Mutating a minibinder against a Flavobacterium endonuclease

The target is an endonuclease from Flavobacterium, or possibly one domain of it: MFQTVGEHNYFVYILTNKSKSVLYIGFTTNLKDRLHFHQNQEAHSKSFTARYNCFYLIYWEHYTDVQLAIDRETQLKKWSRIKKDDLINKINPDWRFLNEEI

The starting minibinder is: QNLYKLTDEEIALFLKNAREALAKGELVDIKRMEIVYPYNFAEESDDPIIQALEKDFKEVYRLAVEAQQ

The two are predicted to dock like this:
Amino acid sequence: MFQTVGEHNYFVYILTNKSKSVLYIGFTTNLKDRLHFHQNQEAHSKSFTARYNCFYLIYWEHYTDVQLAIDRETQLKKWSRIKKDDLINKINPDWRFLNEEI
Amino acid sequence: QNLYKLTDEEIALFLKNAREALAKGELVDIKRMEIVYPYNFAEESDDPIIQALEKDFKEVYRLAVEAQQ
């Protein structure tokens, strides 16, 4: 279980759907709360994550500087799918759903 | 009526109001901004107006987060 310490916690994270065909890149000051929101969205919500059922966390990074987290999210969004996969494969090669481990 | 899917004009107004609130030392709703983001900016856009709006959204988010540190 991951727990934040102190007041400078910023996260960049990647969600996927069950079949692992779609990726969502996001940022938050509280990863646990944000995952809870994603998981409890109603089926008719029009958000990207609700439309594609992207509820499963497969990768995250922690920052103590919010600008670094925003810059990283911007960078990751521009990467090709292959490059995103390479990053995920390095840290989480089995693409395990990490929701209950944080 | 989706409270988080906004028109470009509604987003621009939200950001203007957020900047005014920050200038007065008032809090901006960070959680709402994080919720709004995937409704409006989850996918890349080639429209320069939308690109500028997303950039400004992230700047206001950064300022709001830093004000609460």

Every structure and outcome here is a computed prediction, not a lab measurement.

The first mutant is A42S/R62K/V65G. The binder's loop residue A42 rests against target Y24 and F48. In helix 3, R62 hydrogen-bonds to target Q67 and touches I70, while V65 sits against target Y10, T29 and V66. Judged against the starting sequence, our working design for now, the trio gives much weaker predicted binding. No reliable bound arrangement emerges. Glycine removes a hydrophobic contact and may loosen the helix, but the blame can't be assigned to one mutation.

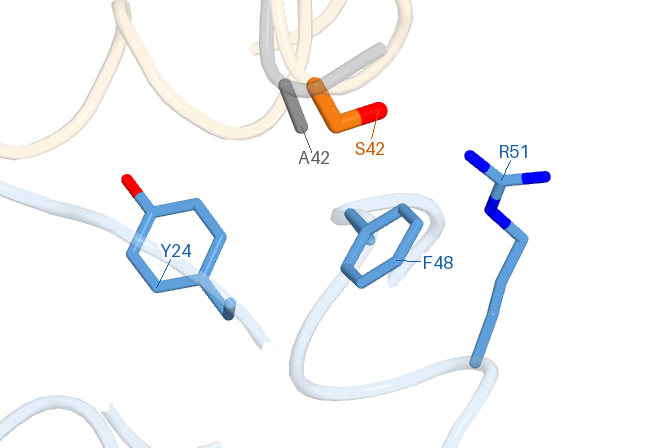
A42S overlaid on the earlier pose, with the old side chain gray, the new one orange, and target Y24, F48 and R51 blue. These views use one predicted model apiece and draw its polar contacts as dashes; the text goes by what most predictions agree on, which may be fewer bonds.

E34N changes a helix 2 glutamate that hydrogen-bonds to target T28 and T29 and, through its backbone, to target R34. It is predicted to hurt binding badly, and the binder's placement becomes uncertain. Asparagine is shorter and uncharged, so it may not sustain the bonds to the threonines.

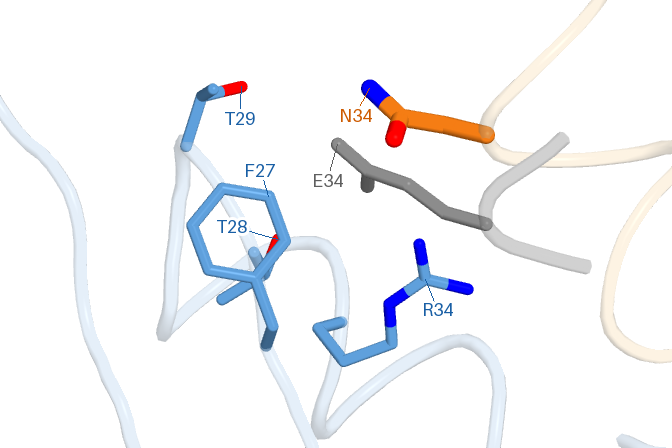
E34N beside target F27, T28, T29 and R34.

In I35L/F41L/E59R, helix 2's I35 leans on target F37, loop residue F41 bonds through its backbone to target K77, and helix 3's E59 has no lasting partner. With these mutations in place, the binder is expected to bind worse. Its new contacts can't be read with confidence. Both leucines keep their sites hydrophobic, so shape may matter, though the charge reversal could also contribute.

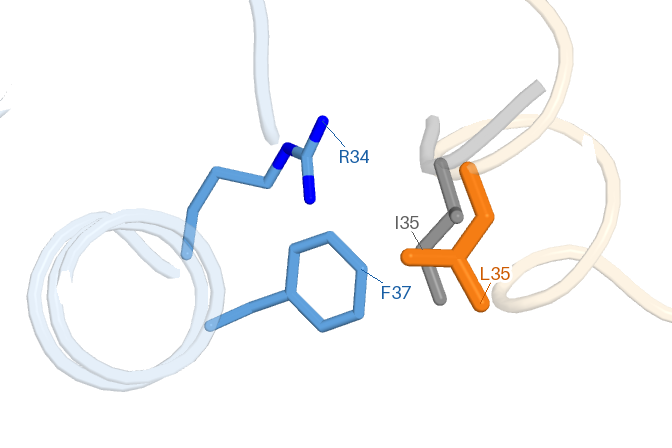
I35L overlaid on the earlier pose, near target R34 and F37.

E44P replaces a loop glutamate that only grazes target K77 and K78. If it is built into this binder, the target is predicted to find it a far looser partner. There is no dependable model of the complex, and such faint contacts don't explain the loss. Proline may restrict the loop in a way this design can't absorb, or the acid's attraction to the lysines may matter.

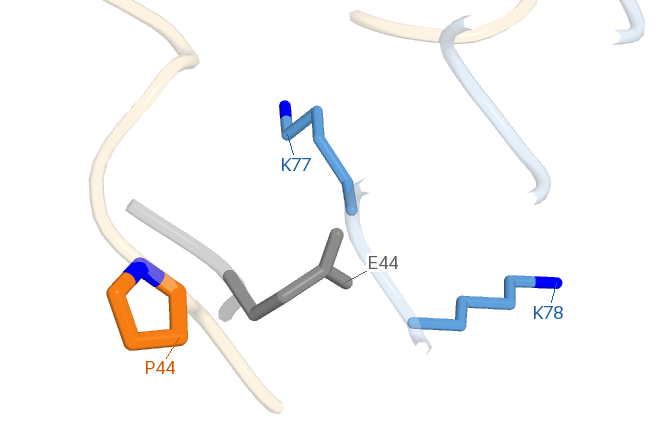
E44P overlaid on the earlier pose, near target K77 and K78.

I30F puts an aromatic ring in helix 2, where isoleucine just brushes target T29. The mutant's computed affinity sinks far below the working design's, with no clear docking position. That light contact is little explanation, but isoleucine's size and shape may help seat the helix.

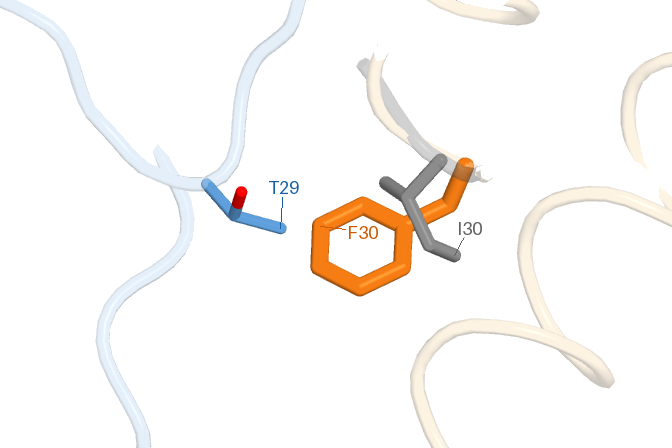
I30F overlaid on the earlier pose, near target T29.

I35K swaps the binder's hydrophobic contact with target F37 for a charged side chain. Compared with the working design, it greatly diminishes predicted binding. The lysine can't be placed reliably. It is probably a poor substitute against the aromatic ring, and nearby target R34 may repel it.

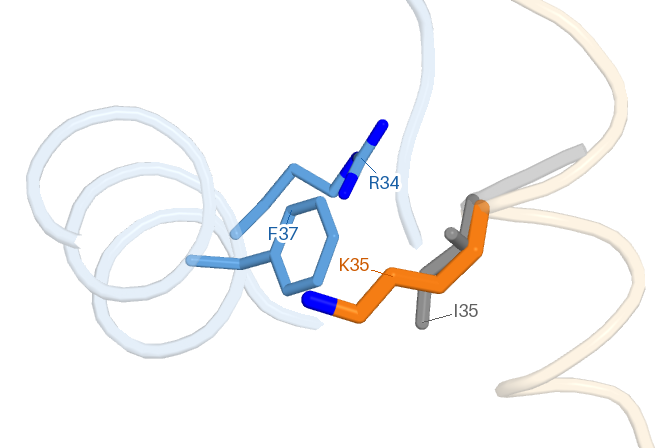
I35K overlaid on the earlier pose, near target R34 and F37.

E34S returns to the glutamate that bonds to target T28 and T29, this time with a small hydroxyl side chain. It hurts modelled binding severely, leaving the complex ill defined. Serine and asparagine can both form hydrogen bonds, so polarity alone seems insufficient here. Glutamate's reach, its charge or both probably count.

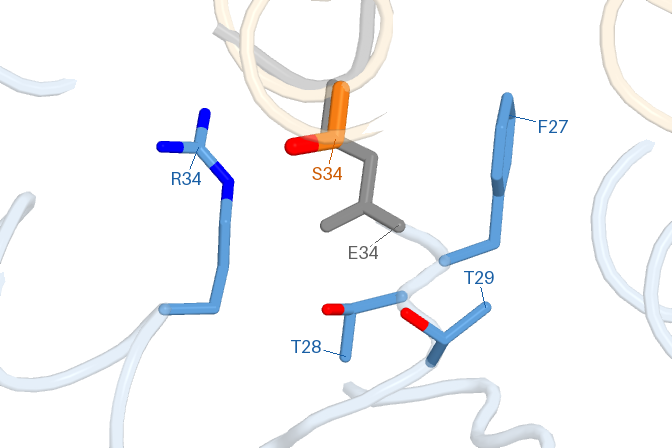
E34S overlaid on the earlier pose, near target F27, T28, T29 and R34.

F41L now comes alone, at the loop position whose backbone bonds to target K77. With leucine there, the binder is predicted to bind worse, and its position is unsettled. Leucine has the same backbone groups, so the ring may serve to support the binder's own loop. This mutation could be enough to account for the loss with I35L/F41L/E59R.

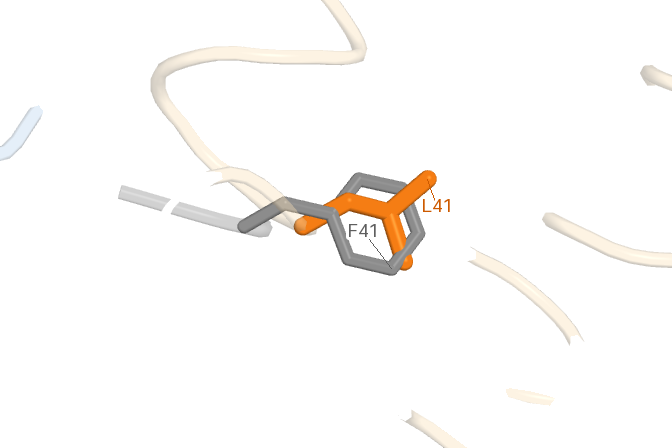
F41L overlaid on the earlier pose, with no target residue close enough to draw.

Y37N/Y39M/K58R alters three well-connected residues. In helix 2, Y37 lies against target F27 and hydrogen-bonds to E73 and K77, while Y39 bonds to target S45 and touches K46 and S47. Helix 3's K58 forms a salt bridge with target E73, bonds to T74, and rests on F27 and I70. The target is expected to find this mutant a looser partner. No trustworthy contacts emerge. Losing two tyrosines that both pack and hydrogen-bond is a plausible cause, though none of the mutations is tested alone.

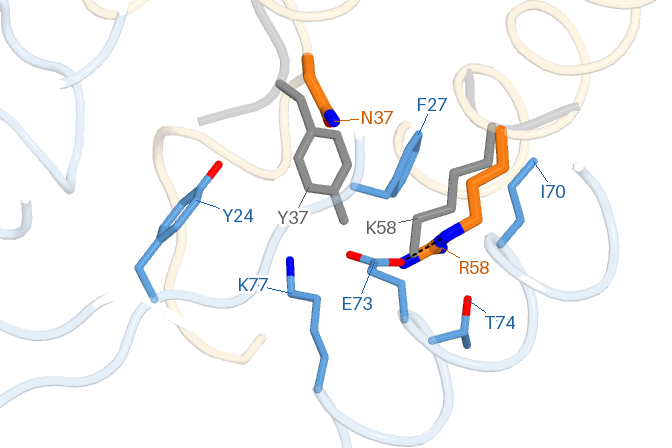
K58R and Y37N among target Y24, F27, I70, E73, T74 and K77.

In E43P/R62T/Q69R, loop residue E43 touches target F48, R62 meets target Q67 and I70, and the terminal Q69 hydrogen-bonds to target H8 and Y10. Predicted affinity falls far below that of the working design, and the binding geometry is uncertain. A stiffer loop, a shorter side chain at 62 or disrupted terminal bonds could each be responsible.

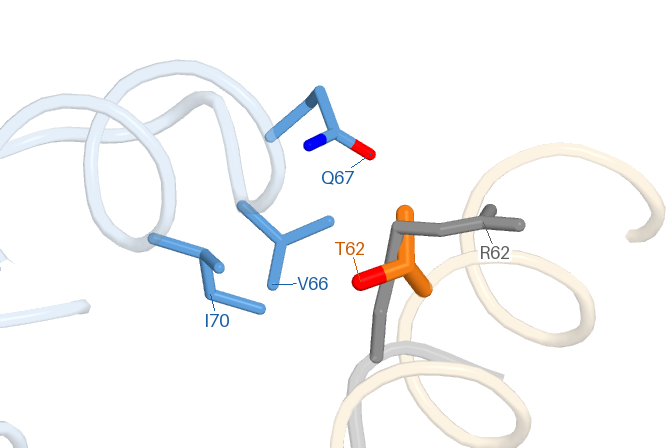
R62T beside target V66, Q67 and I70.

R62Q changes only the arginine that bonds to target Q67 and lies against I70. Against the working design, it gives sharply reduced computed binding, with no convincing fit. Glutamine can hydrogen-bond but lacks arginine's length and charged guanidinium group. A need for arginine itself would also fit the mutants that carried lysine or threonine here.

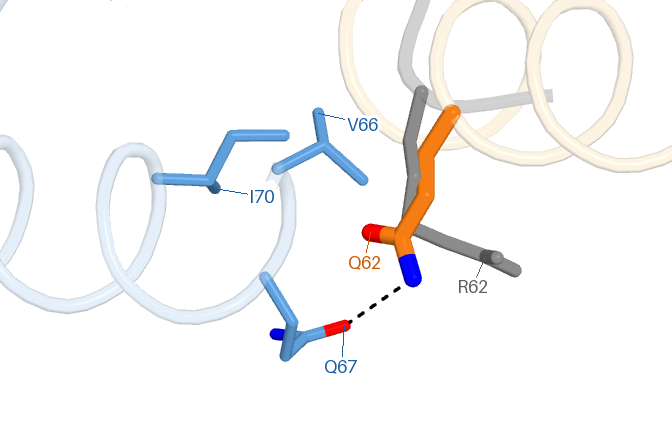
R62Q beside target V66, Q67 and I70.

E44D shortens the loop glutamate that skims target K77 and K78 while keeping its charge. It is predicted to do great harm to binding. The complex is again unresolved, and the original contacts offer no clear reason. Negative charge alone seems insufficient, and aspartate, like proline, may shift this loop's preferred shape.

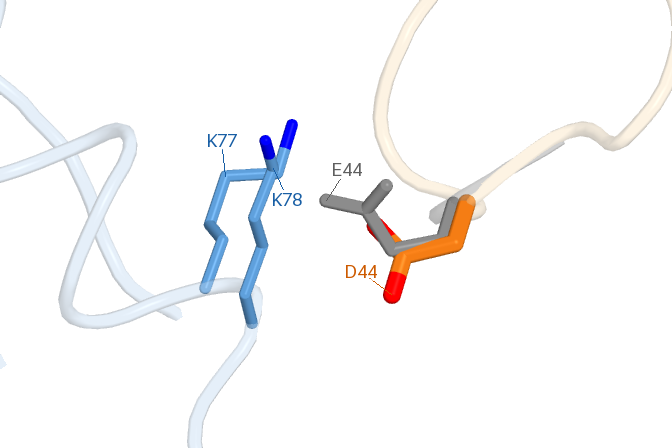
E44D overlaid on the earlier pose, near target K77 and K78.

P38D replaces a helix 2 proline that sits against target Y24 and shares a backbone hydrogen bond with target F48. With aspartate in place, the binder is predicted to bind far better, and this becomes the working design. The backbone bond is gone, but D38 still rests on target Y24, now hydrogen-bonds to it, and forms a salt bridge with target R34. Binder Y39 also gains contact with target F37, and binder Y61 with target V66. The carboxylate probably suits a spot offering a hydroxyl and a positive charge, and removing proline may also relax the helix.

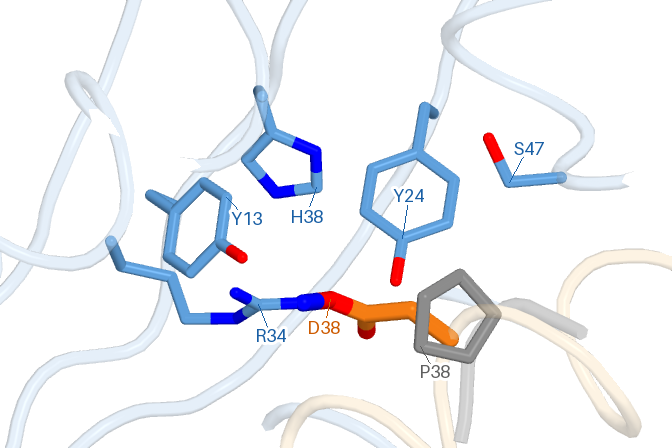
P38D among target Y13, Y24, R34, H38 and S47.

N2S/K31D/E44P is added on top of P38D. Loop residue N2 only flanks target S45 and K46, helix 2's K31 has no stable contact, and E44 lightly touches target K77 and K78. With all three built in, the target is predicted to find the binder a tighter partner, and they join the working design. S2 makes no lasting contact and P44 just grazes target K77, but D31 forms a salt bridge with target R34, as does binder E34. D38 gives up its own bridge and gains contact with target H38, while binder E66 leaves target V66. Swapping a positive charge for a negative one near the arginine is a likely benefit, though it isn't isolated. E44P, so costly alone in the starting design, is tolerated in this company.

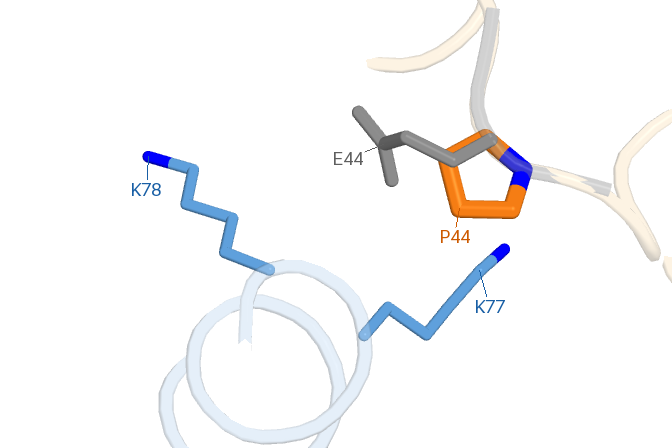
E44P beside target K77 and K78.

I35K is tried in this new background, where isoleucine still rests on target F37. Its expected affinity drops far below the working design's, and no credible bound position remains. The added acids apparently can't make up for putting a charge at this hydrophobic contact.

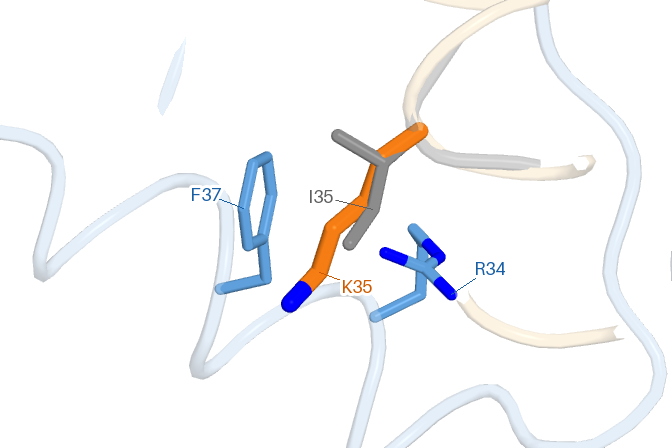
I35K overlaid on the working design's pose, near target R34 and F37.

I30E introduces another acid into helix 2, replacing the isoleucine at the edge of target T29. Judged against the working design, it confers much poorer predicted binding. E30 finds no consistent partner. Binder D38 loses its packing against target Y24, and Y61 against target V66, although binder R62 and E66 now touch that valine and P44 settles against target K77. Together with I30F, these scattered shifts suggest that isoleucine helps hold the binder's shape.

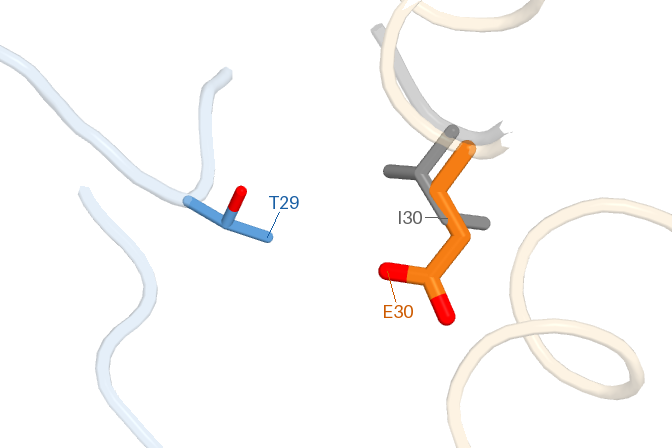
I30E beside target T29.

In K5L/E20A/I35K, loop residue K5 lies against target K46, helix 1's E20 has no regular target contact, and I35 meets target F37. The combination is predicted to hurt binding heavily, and its contacts can't be established. I35K caused a large loss alone and probably suffices here, so little can be said of the other two.

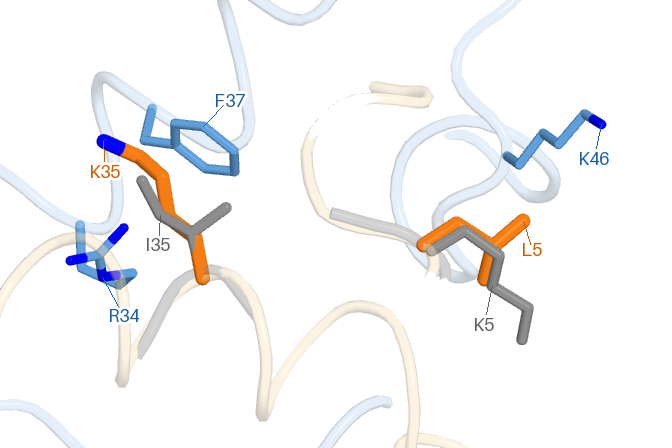
I35K and K5L overlaid on the working design's pose, near target R34, F37 and K46.

The best design overall carries N2S/K31D/P38D/E44P and is predicted to bind far better than the start: QSLYKLTDEEIALFLKNAREALAKGELVDIDRMEIVYDYNFAEPSDDPIIQALEKDFKEVYRLAVEAQQ

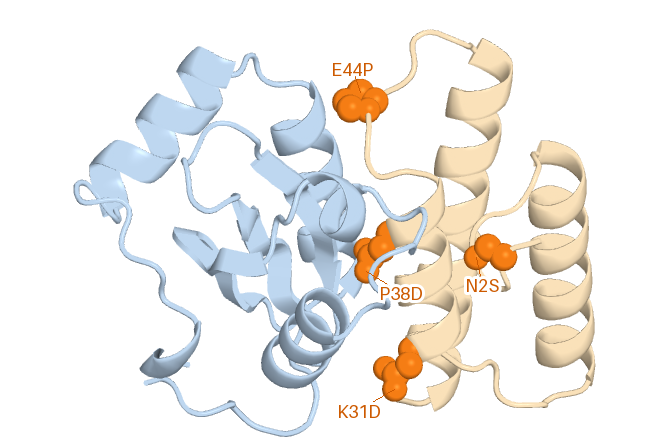
The final complex, with the target pale blue, the binder pale orange, and side chains that differ from the start as orange spheres.

The predictions favor a binder with acidic side chains on helix 2 around target R34. The clearest gain is aspartate at 38, which hydrogen-bonds to target Y24. Glutamate at 34 reaches target T28 and T29 and shares the arginine with aspartate at 31, whose benefit is seen only in combination. Beside these acids, position 35 favors a hydrophobic isoleucine against target F37. On helix 3, position 62 favors arginine against target Q67.

The modelled interface also rests on binder Y37 and K58 around target F27 and E73, Y39 along target S45 to S47, and the hydrophobic Y61 and V65 around target V66, though none of these is tested singly. The predictions argue against lysine at 35, short neutral residues at 34 and glutamine at 62. They also favor keeping I30 and F41, even though those side chains make little direct contact, and treating loop position 44 with care, since what it tolerates seems to depend on the rest of the binder.